The target is bacterial ferritin.

Target sequence: MSKSDLPFHYSDKRISDKMEAALNEQMMTEAAQAQAYLALGSWAEVNNYDGVADFFYKHSAEERNHMFKFLEYINERGGEAKIGAIPAPRDNPSDLESCIEDIWQHELDNSRKIYALVDLALEERDWATFNFLQWFVKEQIEEEALIGDLRDKFSLASREKQDNQNFYSFDRDMSNASQSGEIPREKSLDE

Starting antibody Fv, numbered sequentially along each chain: VH: QVQLQQPGAELVKPGASVKVSCKASGYTYINPSIYWVKQRPGQGLEWIGRIYLVIELVNYNQKFKGKATLTVDKSSSTAYMQLSSLTSEDSAVYYCAIYSSLPYYYDEYWGQGTSVTVSS VL: DIVMTQSQKFMSTSVGDRVSVTCKASQNIYRGLAWYQQKPGQSPKALIYSASNRFSGVPDRFTGSGSGTDFTLTISNVQSEDLAEYFCQQYYSETYTFGAGTKLELK

Backbone model:
């Protein structure tokens, strides 16, 4: 069989240079988010918010698994996943209220980044990447709902009597949420 | 060191277009973005829009849709803002700013500004 | 668009004083607020992000506070180099907006 009998001479790389760069950027974004959640977990533990700390440590591991999903996809499509430096997260929260509000902004920003990748995939008619990204679209819907619920519960607790009992009741509720199985999504991450 | 280089001044005629450059270097941001700001004398700051440098997606302030066009040349690490159909209302100082859009990694630096003067 | 209101256009102060610049958002922006300093003939410089976090190299005498709709930039022990215009900015929404600015002047 000669080479002229093959249907196509195809490049090993099945994503554009622009998409490869964008996916690598998001891979590193997930890694940086894992580092940020790890730092928040440590902060929460030092401040005796053990349920919040458990929640953040599990979220850190989840973001790390998100990084691996991007890494594997980039390499599978014949690109090269490029592991860069991750700087230290800049600041610890001053209190639990600021921490929860910052996480909400963080999750909104992450959703916007995922949607920007979807927009690029559609613009390039990169259907394989569009399909790959749908896992993250679904994941972000769930993450927004989770963090939004926690923020709303904290806001309600804050409006009532402002004392440490309300914050420690909230911390216990966070510990229960982290144990519910919503955090470890092994089947979702293995897809 | 983060550096943003903008031209100091542009003198242009009404009805023409101008393309203002913003060359960025020395940043180590994971997710870098550039946004543009207009400042008229004695007035505040108006946000024009942002461009994500890697994905090249642009978000515009609705007030500037049709007036401003944001692009980037990744090979030269240079962002551009084109202003079209210039009028005297477009005479202003225009700044670019580079920043990381990641919470907890937030960092931001501004260019020195470009003075655009629209006169006949 | 989210309107950012700085009701004080000018504030007079002396070196060593404590001064507070206020900013009000037209809706809840949580902690999605930054503060900027602009000296005459210079570009703006970022001071504060997330309502209270200092950018690198910003002196301790600059402190930000507040969340929701009401925000304050406090400058303790004012120095002559702090005489500038101060702007708040929200970045909670996809369209960023600035306050009109507050000029800090020598008494």
């Amino acid at each position: 069989m000669s080479k002229s009998d093959l249907p196509f001479h195809y490049s090993d790389k099945r994503i554009s240079d622009k998409m490869e760069a964008a996916l690598n950027e998001q891979m590193m974004t997930e890694a940086a988010q894992a580092q940020a959640y790890l730092a928040l977990g440590s902060w929460a533990e030092v401040n005796n918010y053990d349920g919040v700390a458990d929640f953040f440590y599990k979220h850190s591991a989840e973001e790390r698994n998100h990084m691996f999903k991007f890494l594997e996809y980039i390499n599978e499509r014949g690109g090269e996943a490029k592991i860069g430096a991750i700087p230290a997260p800049r600041d610890n929260p001053s209190d639990l209220e600021s921490c929860i509000e910052d996480i909400w902004q963080h999750e909104l920003d992450n959703s916007r980044k995922i949607y920007a990748l979807v927009d690029l995939a559609l613009e390039e008619r990169d259907w394989a990447t569009f399909n790959f990204l749908q896992w993250f679209v679904k994941e972000q819907i769930e993450e927004e709902a989770l963090i939004g619920d926690l923020r709303d519960k904290f806001s309600l607790a804050s409006r009532e009597k402002q004392d440490n009992q309300n914050f420690y009741s909230f911390d216990r509720d966070m510990s229960n949420a982290s144990q519910s199985g919503e955090i470890p999504r092994e089947k979702s991450l293995d897809e | 060191q983060v550096q943003l280089q903008q031209p100091g001044a542009e003198l242009v005629k009404p009805g023409a277009s101008v393309k203002v450059s913003c060359k960025a270097s020395g940043y180590t941001y994971i997710n870098p973005s550039i946004y543009w700001v207009k400042q008229r004398p004695g007035q505040g700051l108006e946000w024009i829009g942002r461009i994500y440098l890697v994905i090249e997606l642009v978000n515009y302030n609705q007030k500037f849709k049709g007036k401003a066009t944001l692009t980037v040349d990744k090979s030269s690490s240079t962002a551009y803002m084109q202003l079209s159909s210039l009028t005297s209302e477009d005479s202003a100082v225009y700044y670019c700013a580079i920043y990381s859009s990641l919470p907890y990694y937030y960092d931001e630096y501004w260019g020195q500004g470009t003075s655009v003067t629209v006169s006949s | 668009d989210i309107v950012m209101t700085q009701s004080q256009k000018f504030m007079s102060t002396s070196v060593g004083d404590r001064v507070s610049v206020t900013c009000k958002a037209s809706q809840n922006i949580y902690r999605g607020l930054a503060w900027y300093q602009q000296k005459p003939g210079q570009s703006p410089k970022a001071l504060i992000y997330s309502a209270s976090n200092r950018f690198s190299g910003v002196p301790d005498r600059f402190t930000g506070s507040g969340s929701g709709t009401d925000f304050t930039l406090t400058i303790s022990n004012v120095q002559s180099e702090d005489l500038a215009e101060y702007f708040c900015q929200q970045y909670y929404s996809e369209t960023y907006t600035f306050g009109a600015g507050t000029k800090l002047e020598l008494k």

All structures and binding effects here are predicted by computation, not measured.

## Candidate 1

Q: Suppose heavy-chain L102Y and light-chain E94Y are introduced. What happens to binding?

A: It likely weakens greatly, and both are dropped. L102 originally rests against target T29, while E94 grazes target R112. The mutant has no reliable pose, so neither mutation can be singled out.

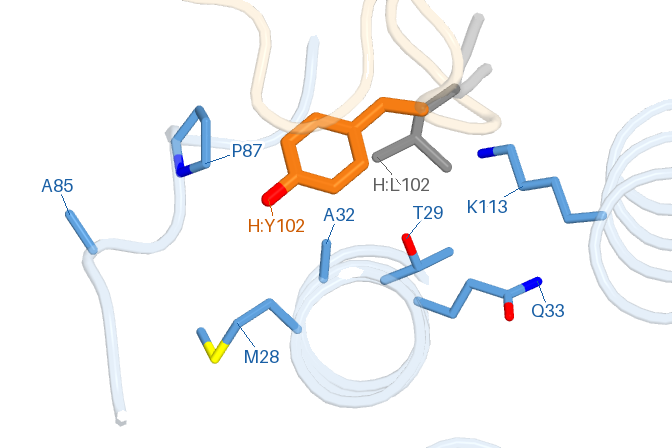
Heavy-chain L102Y near target T29, with the old side chain gray, the new orange and target residues blue. In every panel, a dashed line is a polar contact in that particular model; some don't hold up in repeat predictions, and the text doesn't count them.

## Candidate 2

Q: What would you expect from light-chain R31Q with light-chain E94A?

A: Probably much weaker binding, so the baseline stands. R31 lies against target S98 and E101 and forms a salt bridge with D102. Losing its charge may hurt, but E94 also changes and the new pose is uncertain.

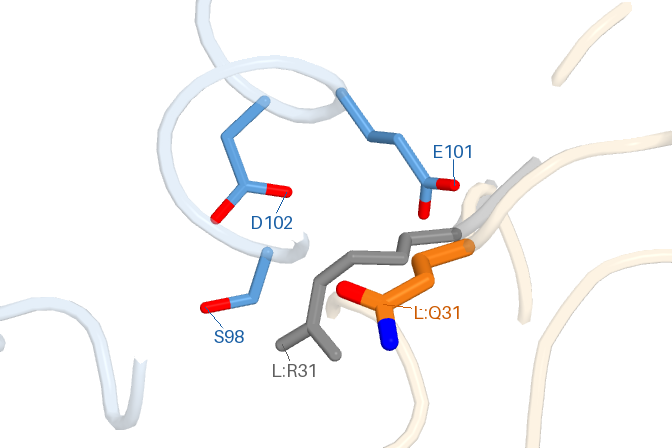
Light-chain R31Q, overlaid on the earlier pose, near target S98, E101 and D102.

## Candidate 3

Q: Does light-chain N53R do anything to binding?

A: Yes, it is predicted to weaken it and is dropped. Asparagine only brushes target D91. Arginine makes a salt bridge with target D102, which also gains a hydrogen bond from light-chain S50. These gains do not explain the decline.

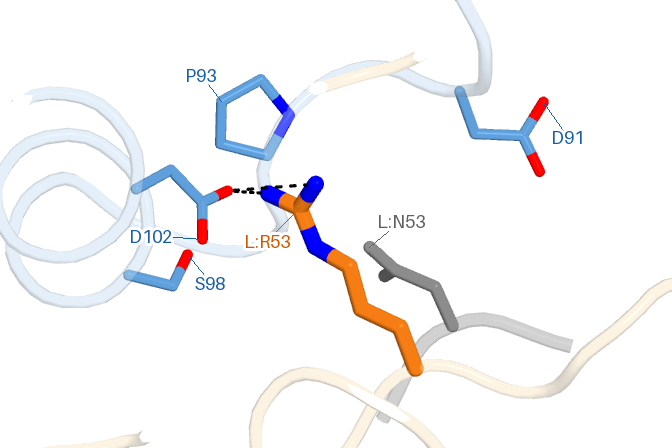
Light-chain N53R near target D91 and D102.

## Candidate 4

Q: Is heavy-chain Y104R with heavy-chain D107W harmful or helpful?

A: Very harmful, by prediction, and neither is kept. In CDR-H3, Y104 contacts target L40 and hydrogen-bonds to D102 and the R90 backbone, while D107 skims target R90. A charge beside L40 may be unwelcome, but paired mutations and an unreliable pose leave the cause open.

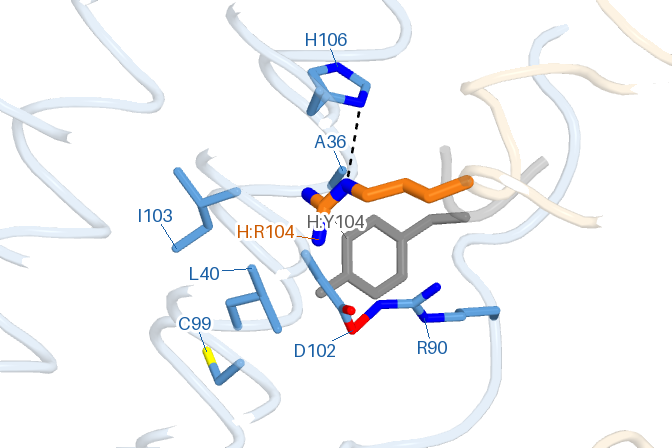
Heavy-chain Y104R near target L40, R90 and D102.

## Candidate 5

Q: What happens when the binder carries heavy-chain Y104L?

A: Binding probably stays level, and Y104 remains. Leucine keeps target L40 and the backbone bond to R90, trading D102 for P89. Nearby hydrogen bonds rearrange, so gains and losses may cancel.

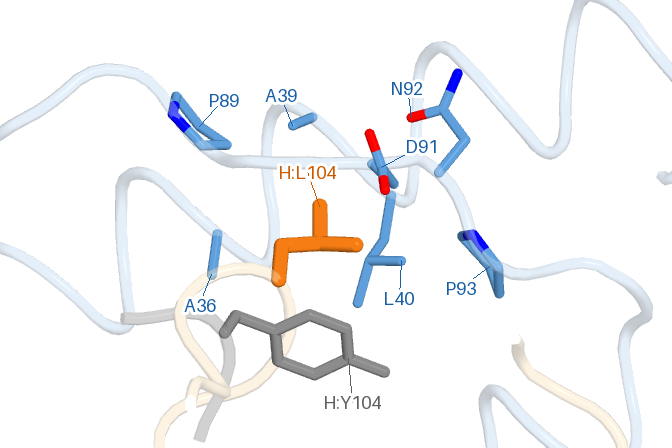
Heavy-chain Y104L near target L40 and P89.

## Candidate 6

Q: Suppose heavy-chain P103L and light-chain G32A are introduced. How does binding respond?

A: It likely improves, and both enter the baseline. Proline contacts only target H106, whereas leucine also reaches A36, Y37 and D102. Light-chain A32 adds a faint touch on target Q105, and heavy-chain Y104 stops packing against target D102. Fuller hydrophobic packing is a plausible cause, though neither mutation is tested alone.

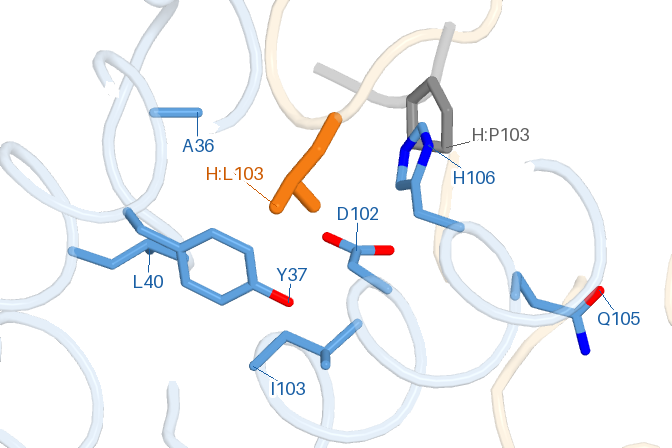
Heavy-chain P103L near target A36, Y37, D102 and H106.

## Candidate 7

Q: What would you expect heavy-chain Y52S to do?

A: Probably weaken binding, so Y52 stays. Neither residue steadily contacts the target here, but with serine, heavy-chain I55 loses target A116 and L120, and light-chain E94 loses target R112. The ring may support CDR-H2.

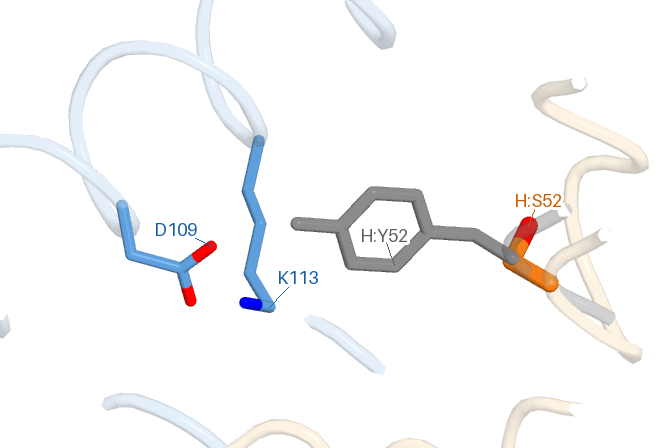
Heavy-chain Y52S near target D109 and K113.

## Candidate 8

Q: Does light-chain N53D affect binding at all?

A: Not really; it is predicted to be neutral and is not kept. Asparagine grazes target S94, S98 and D102. Aspartate hydrogen-bonds to S94, but repulsion from D102 may offset this.

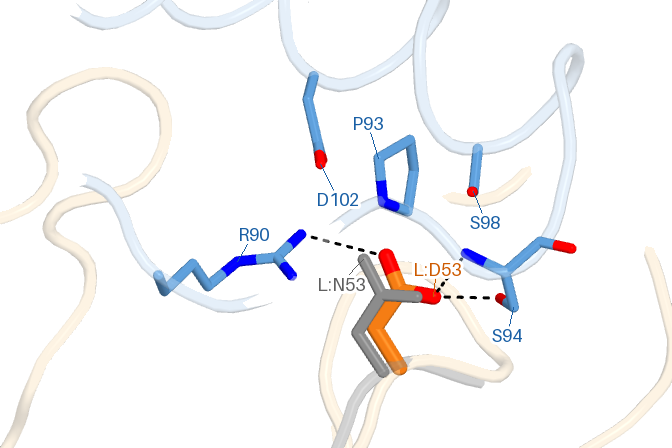
Light-chain N53D near target S94 and D102.

## Candidate 9

Q: On the present baseline, is heavy-chain Y104L harmful or helpful?

A: Helpful, by prediction, and it is carried forward. Tyrosine now contacts target L40 and P93, without its earlier D102 hydrogen bond. Leucine nestles against A36, L40 and P89, retaining the backbone bond to R90. Unlike in candidate 5, there is no D102 bond to give up, which may explain the difference.

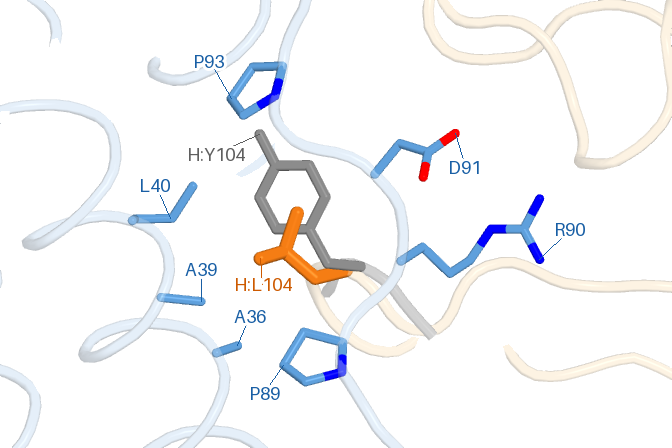
Heavy-chain Y104L near target A36, L40, P89 and R90.

## Candidate 10

Q: What happens with heavy-chain Y105F?

A: Binding probably deteriorates, so Y105 stays. Both rings lie against target A32, P87 and P89, but phenylalanine lacks the hydroxyl that bonds to the P87 backbone. That anchor seems to matter, although light-chain N53 also loses a bond to target D102.

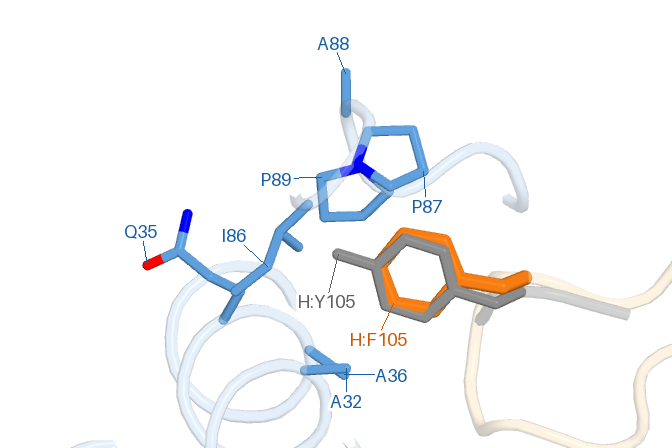
Heavy-chain Y105F near target A32, P87 and P89.

## Candidate 11

Q: Suppose heavy-chain I30E is introduced. What becomes of binding?

A: It probably weakens, and I30 is retained. Isoleucine in CDR-H1 sits against target M28 and I86, while glutamate only skims E25 and T29. Heavy-chain N31 and V54 lose packing too. A charge apparently suits this hydrophobic patch poorly.

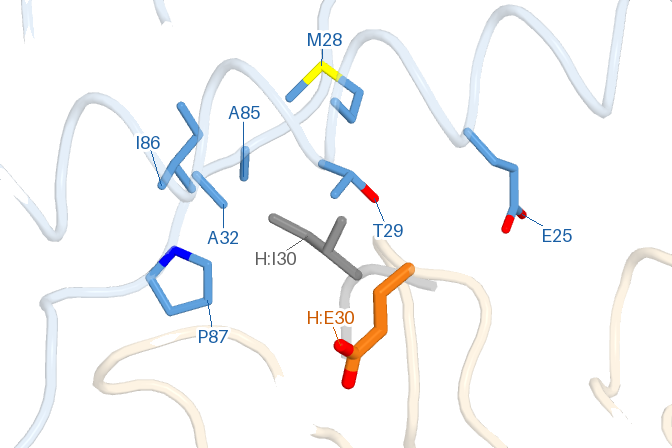
Heavy-chain I30E near target E25, M28, T29 and I86.

## Candidate 12

Q: What would you expect of heavy-chain N31D?

A: Probably little change in binding, so N31 stays. Both residues contact target E25 and K113. Aspartate gains a salt bridge with K113, but loses the hydrogen bond to T29 and brings its charge near E25. The effects may balance.

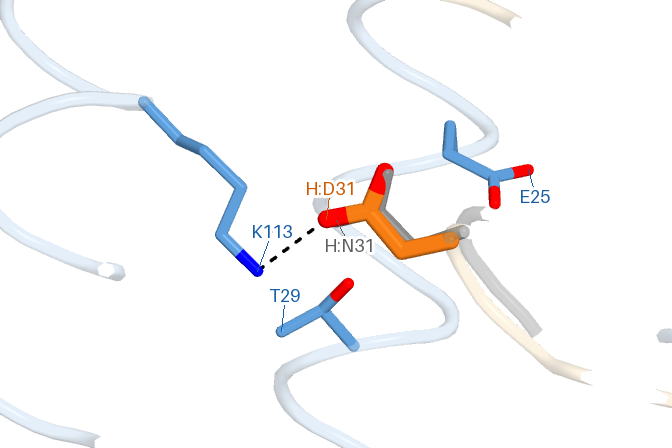
Heavy-chain N31D near target E25, T29 and K113.

## Candidate 13

Q: Does heavy-chain L57H do anything to binding?

A: Yes, it is predicted to strengthen it and joins the baseline. Histidine keeps leucine's contact with target A116 and adds D119, where a polar ring may fit better. Bonds also shift elsewhere, with light-chain Y49 and Y91 gaining target R90 and Q105 respectively, so the benefit may not be wholly local.

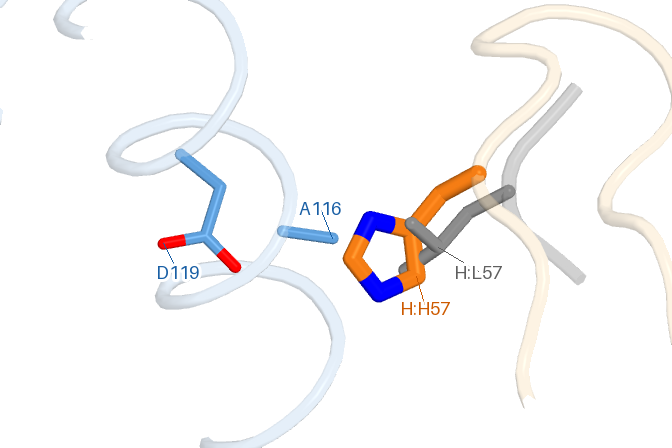
Heavy-chain L57H near target A116 and D119.

## Candidate 14

Q: Is light-chain Y92D harmful or helpful?

A: Neither; it is modelled as roughly neutral, and Y92 stays. Tyrosine contacts target L108, and its backbone bonds to R112. Aspartate instead forms a salt bridge with R151 while approaching the like-charged E101. Light-chain Y30 loses its bond to target R151, suggesting an exchange with no net gain.

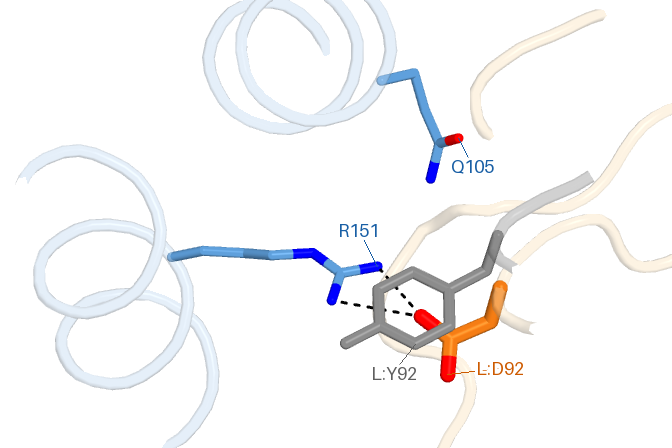
Light-chain Y92D near target Q105 and R151, with the old binder overlaid on the new pose.

## Candidate 15

Q: What happens when the binder carries heavy-chain L103W and L104Y?

A: Binding probably deteriorates, and both leucines remain. Tryptophan gains target L40 but loses A36 and Y37. Tyrosine adds target D91 and a hydrogen bond to N92, while heavy-chain Y105 shifts its bond from target P87 to A32. Adjacent rings may be too bulky, but their effects cannot be separated.

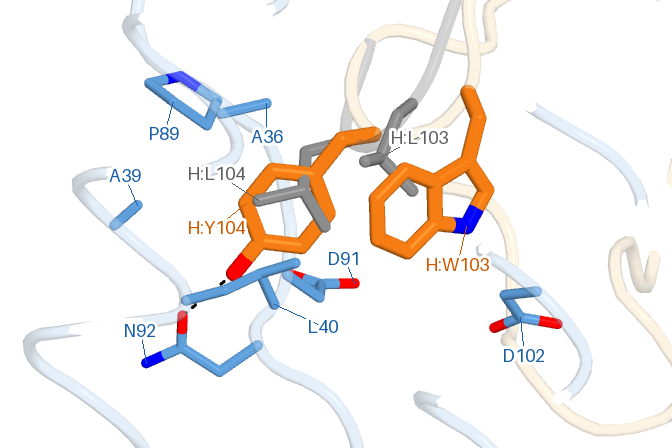
Heavy-chain L103W and L104Y near target A36, L40, N92 and D102.

## The resulting design

Candidate 13 is the best overall, combining heavy-chain L57H, P103L and Y104L with light-chain G32A. It is predicted to bind far better than the start, with a confidently modelled interface.

Final sequence: VH: QVQLQQPGAELVKPGASVKVSCKASGYTYINPSIYWVKQRPGQGLEWIGRIYLVIEHVNYNQKFKGKATLTVDKSSSTAYMQLSSLTSEDSAVYYCAIYSSLLLYYDEYWGQGTSVTVSS VL: DIVMTQSQKFMSTSVGDRVSVTCKASQNIYRALAWYQQKPGQSPKALIYSASNRFSGVPDRFTGSGSGTDFTLTISNVQSEDLAEYFCQQYYSETYTFGAGTKLELK

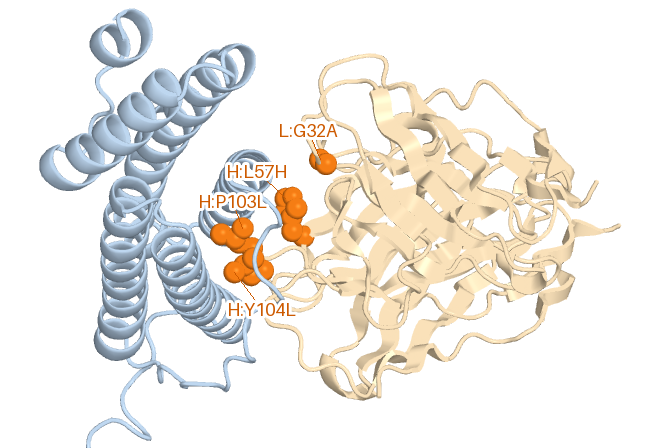
The final complex, with the target pale blue, the binder pale orange and mutated side chains as orange spheres.

## What this target wants

The predictions favor leucines at heavy-chain 103 and 104, covering target A36, Y37, L40 and P89, beside a tyrosine at 105 that bonds to the target P87 backbone. They also favor hydrophobic heavy-chain I30 against target M28 and I86, a supporting ring at heavy-chain 52, and histidine at heavy-chain 57 beside target D119. Heavy-chain I55 supplies further packing on target L117 and L120.

On the light chain, the favored design keeps positively charged R31 against target E101 and D102, small A32 against target Q105, and Y30 bonded to target R151.

The predictions argue against paired aromatics at heavy-chain 103 and 104, glutamate at heavy-chain 30, arginine at light-chain 53 and removing the hydroxyl of heavy-chain Y105. A new salt bridge alone is a poor guide: those made by light-chain 53 and 92 and heavy-chain 31 bring no predicted gain.